The binder covers a patch of a DUF4258 domain-containing protein from Chloroflexota, where a short helix near the N-terminus lies beside a strand and several loops. The patch mixes basic side chains with polar and hydrophobic ones.

Target sequence: MTRYTRHARSQMALRRISEAEVEEVLRRYHTHYKDRQDNDIYVGHPGGRRVKVVVAKHSEPPLIITAAD

The starting binder is an antibody Fv: VH: QVQLVQSGAEVKKPGSSVKVSCKASGGSFSDYTYSWVRQAPGQGLEWMGGIWHNVGTTNYAQKFQGRVTITADESTSTAYMELSSLRSEDTAVYYCARAKPQLDFALAIWGQGTMVTVSS VL: DIQMTQSPSTLSASVGDRVTITCRASRDVSIELAWYQQKPGKAPKLLIYLAYNLQSGVPSRFSGSGSGTEFTLTISSLQPDDFATYYCQQGDADSPNTFGGGTKVEIK

The two are predicted to dock like this:
């Protein structure tokens, strides 16, 4: 089950990004790359808007650090 | 570089309150979580609570719920911790700490500590 | 609240030894775990965050591992500067943070 940091939940509430949208991005992304800390970044368009999801490296199940639009 | 500078040592009587300040100097105050951690002489670290300044949310350890109040004043770049109904077992060094960006539990920058002694 | 149990509470070691410290959480905290070093009279210093990540300025002989409920801090070759007390701390989003009881690393 996907886990969320406190920061991730705060950012999602602020930007009105649902957990369902995050999970859709993780299943159906068009872009994947790594940041400087080697975290995984996924970008997709759930419901037609851009959503970027940052997943902590070495997390299983995924730990979401932040999400942005 | 940011430094967290805390208010000076205090000697308090049982039943009173103490308010410790923590000023961010040489850098920004905003957009960070600040936590308070205490350490009784010869003992380990004890997390008391924290504040998310820009959303105004506080979270407290159950042990201190009802006795601790954590606040922040952006205009002075200062966080505060107030502990009420003091007892001798509250004698400790009180630290403030600032979390890493976007990772509110990982306390990257620490103040020098404030000794609070509770004695009759 | 989530209890964090460290072992051992005290450890005697010599310079050059490989040192391993264990931390157990009473509930699954994923990788939301940090390690701190503290020397007498000083504030704690962050070593490791998110179980694995080395904080800037921390020597590479320090490493972290684990997830869920069991975590380990390892010092690959103990140096004189490493005699200190070490604390783990969990950061679960749904709980107040808590520290372990500490592990004092002493010179043998």
């Amino acid at each position: 089950m996907t886990r969320y940091t406190r920061h991730a939940r705060s950012q999602m509430a602020l930007r009105r990004i649902s957990e369902a949208e995050v999970e859709e991005v993780l299943r159906r992304y068009h872009t994947h790359y790594k940041d400087r800390q080697d975290n995984d970044i996924y970008v997709g368009h759930p419901g037609g808007r851009r959503v970027k999801v940052v997943v902590a490296k070495h997390s299983e199940p995924p730990l979401i650090i932040t999400a942005a639009d | 570089q940011v430094q967290l500078v805390q208010s000076g040592a205090e000697v308090k009587k049982p039943g009173s309150s103490v308010k410790v300040s923590c000023k961010a100097s040489g850098g920004s105050f905003s957009d960070y979580t600040y936590s308070w951690v205490r350490q009784a002489p010869g003992q380990g670290l004890e997390w008391m609570g924290g504040i998310w300044h820009n959303v105004g949310t506080t979270n407290y350890a159950q042990k201190f719920q009802g006795r601790v109040t954590i606040t922040a004043d952006e205009s002075t770049s200062t966080a505060y911790m107030e502990l009420s109904s003091l007892r001798s077992e509250d004698t400790a060094v009180y630290y403030c700490a600032r979390a890493k960006p976007q990772l509110d539990f990982a306390l990257a920058i620490w103040g020098q500590g404030t000794m609070v002694t509770v004695s009759s | 609240d989530i209890q964090m149990t460290q072992s051992p509470s005290t450890l005697s070691a010599s310079v050059g030894d490989r040192v391993t410290i264990t931390c157990r959480a009473s509930r699954d905290v994923s990788i939301e775990l940090a390690w701190y070093q503290q020397k007498p009279g000083k504030a704690p210093k962050l070593l490791i965050y998110l179980a694995y990540n080395l904080q800037s300025g921390v020597p590479s002989r320090f490493s972290g591992s684990g997830s869920g409920t069991e975590f380990t801090l390892t010092i690959s070759s103990l140096q004189p500067d490493d005699f200190a007390t070490y604390y783990c701390q969990q950061g679960d989003a749904d709980s107040p943070n808590t520290f372990g009881g500490g592990t004092k690393v002493e010179i043998k």

Numbering runs sequentially along each chain. Binder residues are labelled heavy or light, and unlabelled residues belong to the target. Every structure and change in binding here comes from computation, not experiment. Each design is built on, and compared with, the best so far, called the incumbent.

## Design 1

Heavy Q102→F replaces a CDR-H3 contact with H7, and light I31→N a CDR-L1 contact with L63. With these swaps, the binder is expected to bind much less tightly. No reliable pose emerges. Added bulk beside H7 or lost hydrophobic surface beside L63 could be responsible.

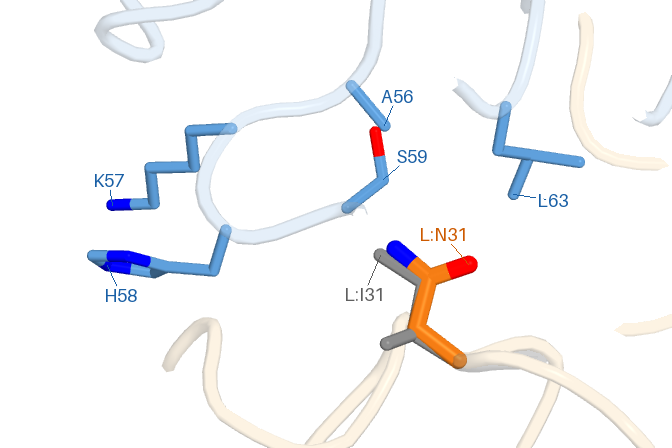
Light I31→N, overlaid on the earlier pose near H58, S59 and L63, with the old side chain gray, the new one orange and the target blue. The close-ups each come from a single predicted structure, whose polar contacts are dashed; the text goes by what most predictions agree on, which may be fewer bonds.

## Design 2

Light E32→L changes a residue lying against T5 and L63, and light Y52→R one against H58. Following these swaps, predicted binding is enhanced, and this becomes the incumbent.

Light L32 keeps only the L63 contact, while light R52 hydrogen-bonds to the H58 backbone. Elsewhere, heavy Q102 reaches I65 and light D94 forms a salt bridge with R9, although light N53 loses its hydrogen bond to K57. Leucine plausibly suits L63 better than a charged group does, but neither swap is tested alone.

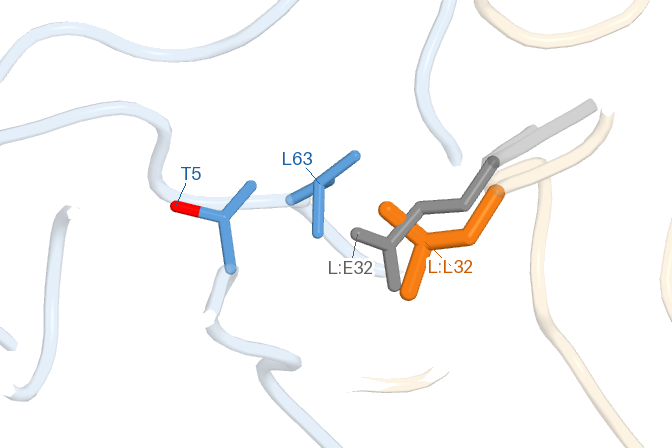
Light E32→L beside T5 and L63.

## Design 3

Heavy D104→E lengthens an acid paired with R6, and light D94→T removes the acid paired with R9. These swaps likely make a far looser binder than the incumbent. Heavy E104 still touches R6 but forms no salt bridge, and light T94 only grazes R6. Losing these pairings probably explains the drop: keeping a charge is no guarantee of keeping its geometry.

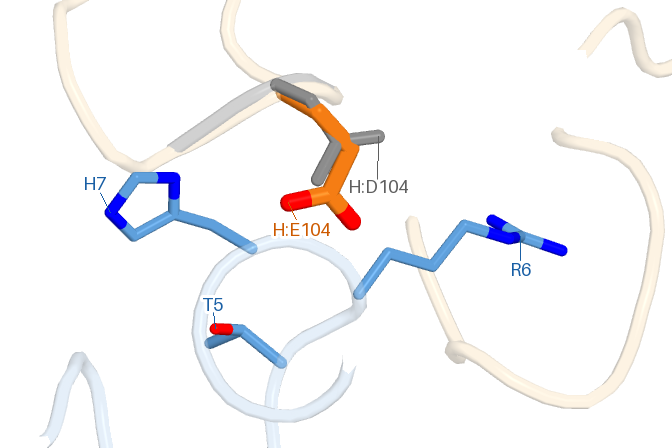
Heavy D104→E with T5, R6 and H7.

## Design 4

Heavy W52→Y changes the ring against H7, and heavy L103→Y a residue that brushes T5. The binder is expected to bind about as tightly, so the incumbent stays. Heavy Y52 meets R6 and S10 instead, while heavy Y103 touches I65 and hydrogen-bonds to Q37. The new contacts may simply offset the lost one.

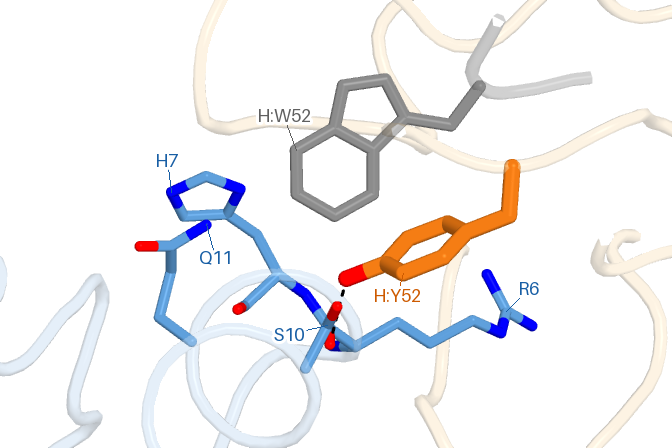
Heavy W52→Y among R6, H7, S10 and Q11.

## Design 5

Heavy Q102→E puts a charge on the residue touching H7 and I65. Light I31→L reshapes one touching S59 and L63. Predicted binding is enhanced, and both swaps enter the incumbent. Heavy E102 retains only H7, and light L31 only S59, so the contacts do not explain the gain. An acid may suit this generally basic surface.

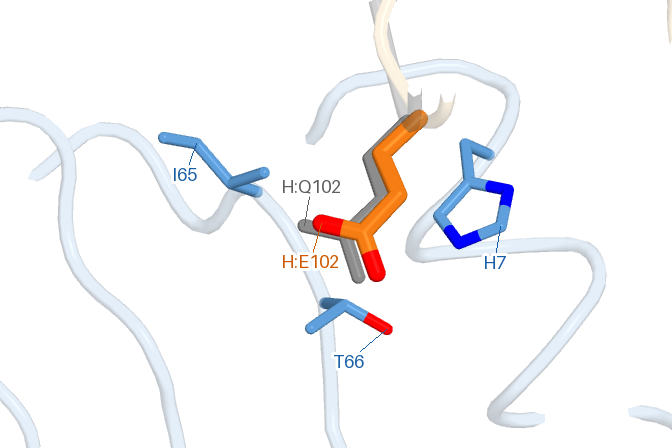
Heavy Q102→E near H7, I65 and T66.

## Design 6

Light D28→N neutralizes a residue that holds R3 by a salt bridge and a backbone hydrogen bond. Light S95→P alters one whose backbone bonds to R6. The pair likely makes a much looser binder, and its placement is uncertain. Asparagine cannot form the salt bridge, while proline lacks a backbone NH and may distort CDR-L3.

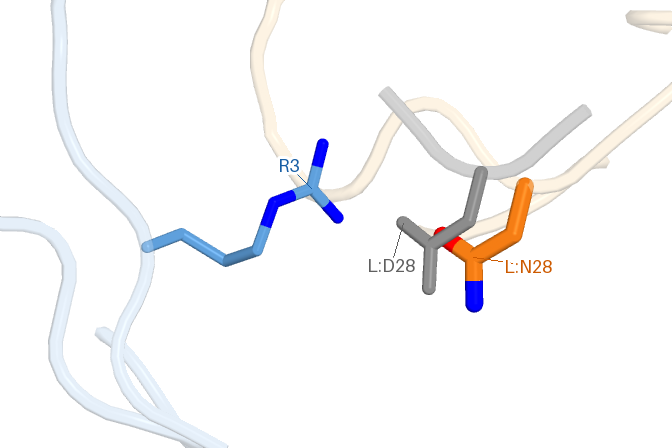
Light D28→N beside R3, overlaid on the earlier pose.

## Design 7

Light R52→A trims the side chain bonded to the H58 backbone, and light G91→K adds one where glycine skims R6. The binder is expected to bind far less tightly. Light A52 has no lasting contact, and light K91 brings positive charge close to R6. Repulsion probably compounds the lost hydrogen bond.

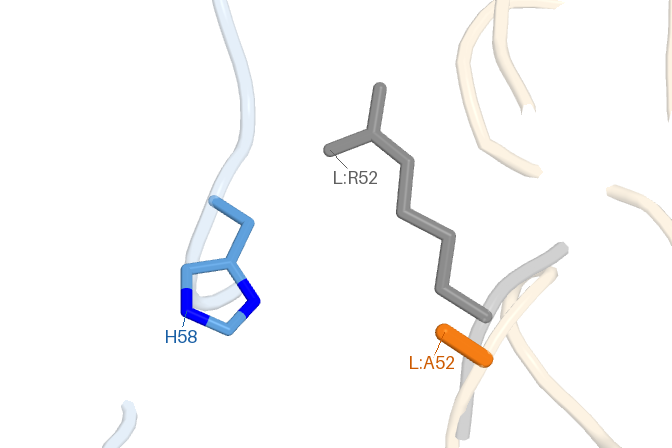
Light R52→A near H58.

## Design 8

Heavy E102→Q restores the original residue at H7, and light L32→Y enlarges the contact with L63. Predicted binding is sharply reduced, with no trustworthy pose. An earlier incumbent accommodated heavy Q102, so crowding by tyrosine is the stronger suspect, though the lost charge may contribute.

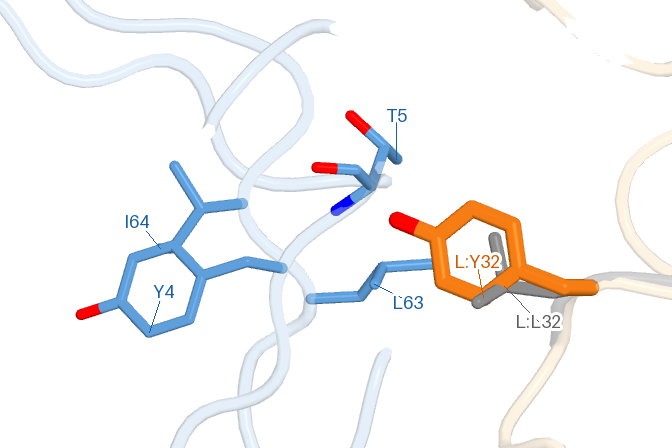
Light L32→Y, overlaid on the earlier pose among Y4, T5, L63 and I64.

## Design 9

Heavy V55→H and light N97→Q change residues that graze S10 and R6, respectively. They likely make a looser binder than the incumbent. Neither new side chain holds a contact, so the extra size appears to buy nothing, though such faint losses hardly explain the decline.

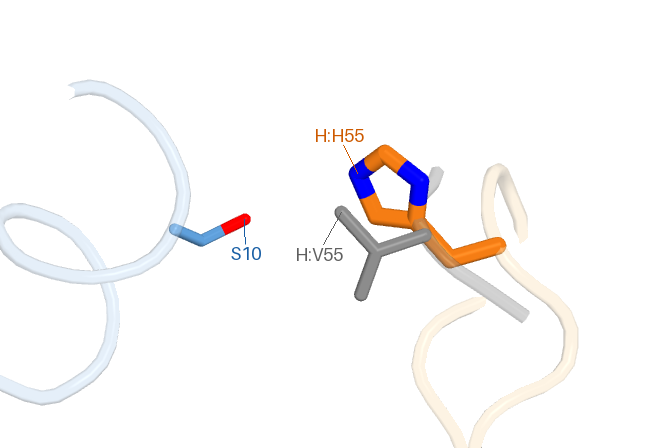
Heavy V55→H near S10.

## Design 10

Light L31→V shortens the contact with S59, and light G91→Y places a ring where glycine only just reaches R6. The binder is expected to bind much less tightly, and cannot be placed with confidence. Both replacements of light G91 accompany large losses, suggesting little room there, although valine could also be at fault.

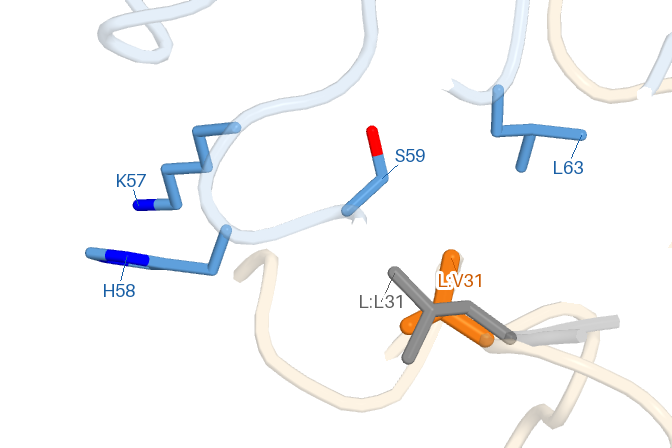
Light L31→V with K57, H58, S59 and L63.

## Design 11

Heavy E102→D shortens the acid against H7, and light A93→S adds a hydroxyl to a residue nestled against T5 and R6. Predicted binding is greatly reduced.

Yet both keep their contacts and gain hydrogen bonds, heavy D102 to H7 and light S93 to the Y4 backbone. The contacts do not account for this result. A polar group must shed water to make such a bond, and the exchange is not always favorable.

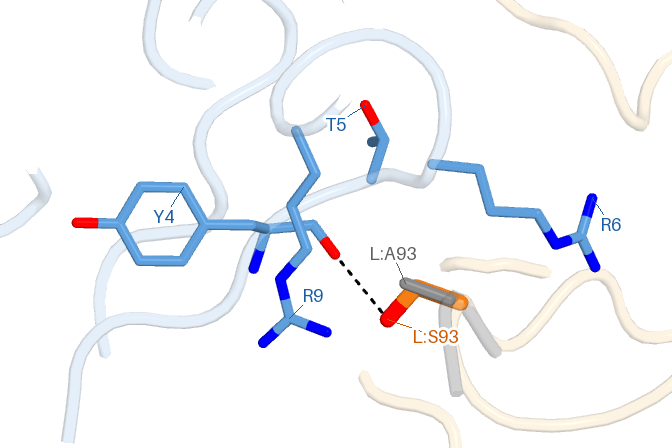
Light A93→S among Y4, T5, R6 and R9.

## Design 12

Light S30→D changes a residue resting on R3, and light L32→V shortens the one against L63. The swaps likely make a far looser binder, with no dependable pose. Valine may fall short of L63, or another acid may sit poorly near light D28, despite the neighboring arginine.

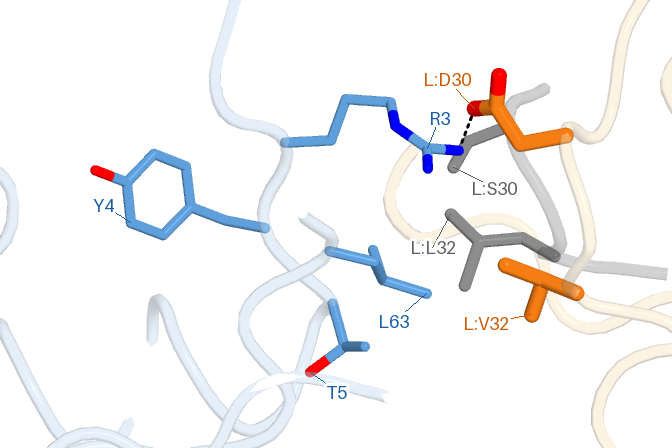
Light S30→D and light L32→V with R3, Y4, T5 and L63.

## Design 13

Heavy V55→P alters a faint contact with S10. Light D92→N neutralizes a residue that pairs with R3 and bonds through its backbone to R6. The binder is expected to bind less tightly. Heavy P55 still brushes S10 and light N92 keeps the backbone bond, but the R3 salt bridge becomes a simple hydrogen bond. That suggests the charge matters, though proline may also strain CDR-H2.

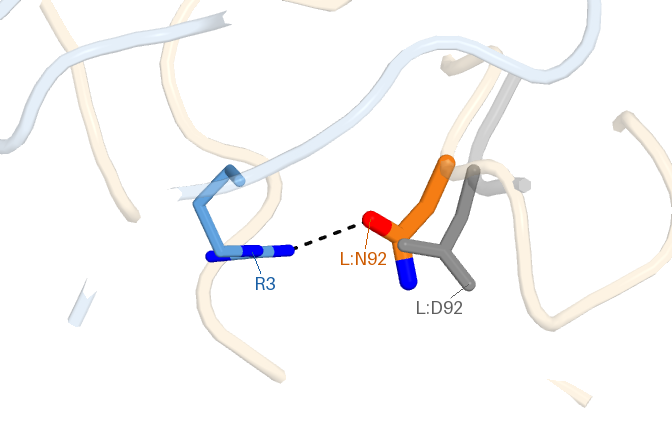
Light D92→N beside R3.

## Design 14

Light V29→E changes a residue at the fringe of R3, and light R52→T replaces the one bonded to the H58 backbone. Predicted binding is strongly reduced, and the pose is unresolved. Threonine is probably too short to reach H58, while glutamate may disturb a position that usually anchors CDR-L1 inward.

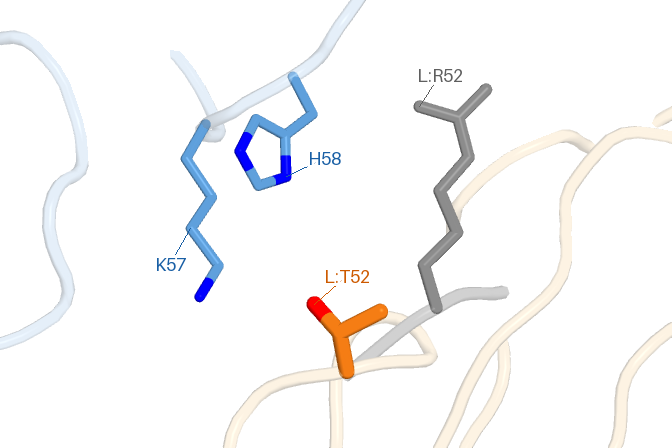
Light R52→T near K57 and H58.

## Design 15

Heavy D104→G removes a side chain that lies against R6 and forms a salt bridge with it, while light L31→V shortens the S59 contact. This likely makes a much looser binder, with no convincing pose. Losing the R6 pairing is a plausible cause, but light V31 also appears in design 10 and may share the blame.

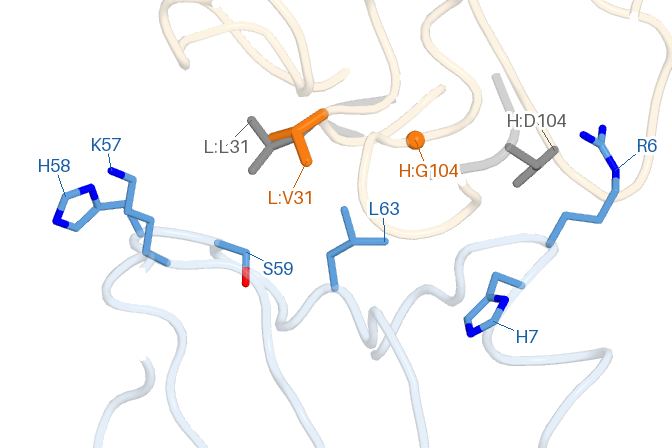
Light L31→V and heavy D104→G, overlaid on the earlier pose with R6, H7, S59 and L63.

## Design 16

Heavy A99→G changes a residue with no persistent target contact, and light N97→D charges one that grazes R6. The binder is expected to bind more tightly, and becomes the incumbent.

Light D97 forms a salt bridge with R6, and heavy L103 now meets I65. The new charge pair is the most direct explanation, but heavy G99, still out of contact, might help CDR-H3 settle.

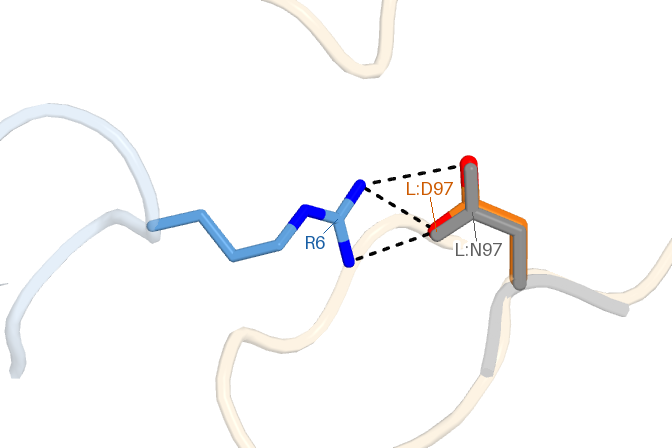
Light N97→D beside R6.

## Design 17

Light L32→Q makes the L63 contact polar, and light D97→E lengthens the acid paired with R6. Predicted binding is reduced. Both contacts survive, and light A93 gains a backbone hydrogen bond to R6. However, heavy D104 loses its R6 salt bridge, heavy L103 leaves I65, and light S30 leaves R3. The longer acid may draw R6 from its other partner, and glutamine may suit L63 less well.

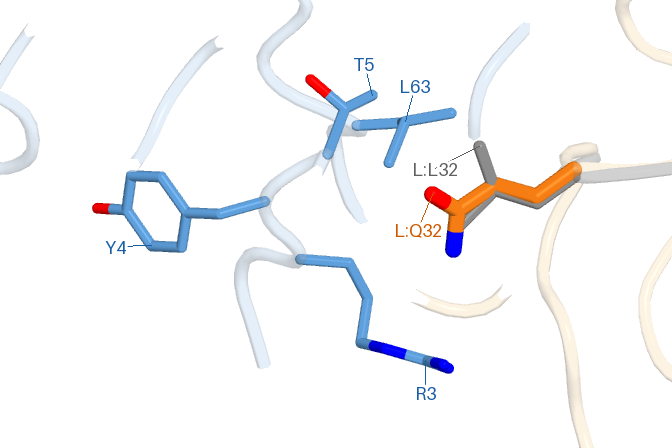
Light L32→Q with R3, Y4, T5 and L63.

## What the predictions favor

The best overall is design 16, which has a confidently modelled interface and is predicted to bind far more tightly than the start. It carries heavy A99→G and Q102→E, and light I31→L, E32→L, Y52→R and N97→D.

Final sequence: VH: QVQLVQSGAEVKKPGSSVKVSCKASGGSFSDYTYSWVRQAPGQGLEWMGGIWHNVGTTNYAQKFQGRVTITADESTSTAYMELSSLRSEDTAVYYCARGKPELDFALAIWGQGTMVTVSS VL: DIQMTQSPSTLSASVGDRVTITCRASRDVSLLLAWYQQKPGKAPKLLIYLARNLQSGVPSRFSGSGSGTEFTLTISSLQPDDFATYYCQQGDADSPDTFGGGTKVEIK

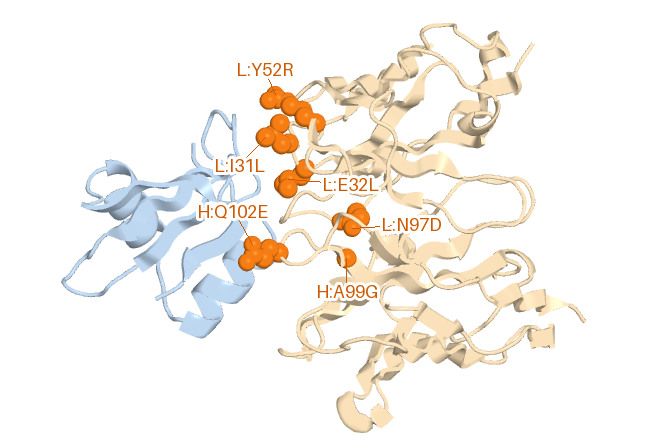
The final complex, with the target pale blue, the binder pale orange and the changed side chains as orange spheres.

Above all, the predictions favor aspartates placed against the target's arginines: light D28 and D92 at R3, heavy D104 and light D97 at R6, and light D94 at R9. Around them they favor heavy E102 at H7 and T66, a small light A93 against T5 and R6, and leucines at light 31, light 32 and heavy 103, meeting S59, L63 and I65. Heavy W52 covers H7, although a design with tyrosines at heavy 52 and 103 fares similarly. Light R52 appears worth keeping, even though its bond to H58 is not evident in the final model.

The predictions discourage neutralizing or resizing those acids, adding bulk or positive charge at light G91, shortening light R52, and replacing the CDR-L1 leucines. Because every swap comes with a partner, these preferences are inferred from pairs and remain uncertain for any single position.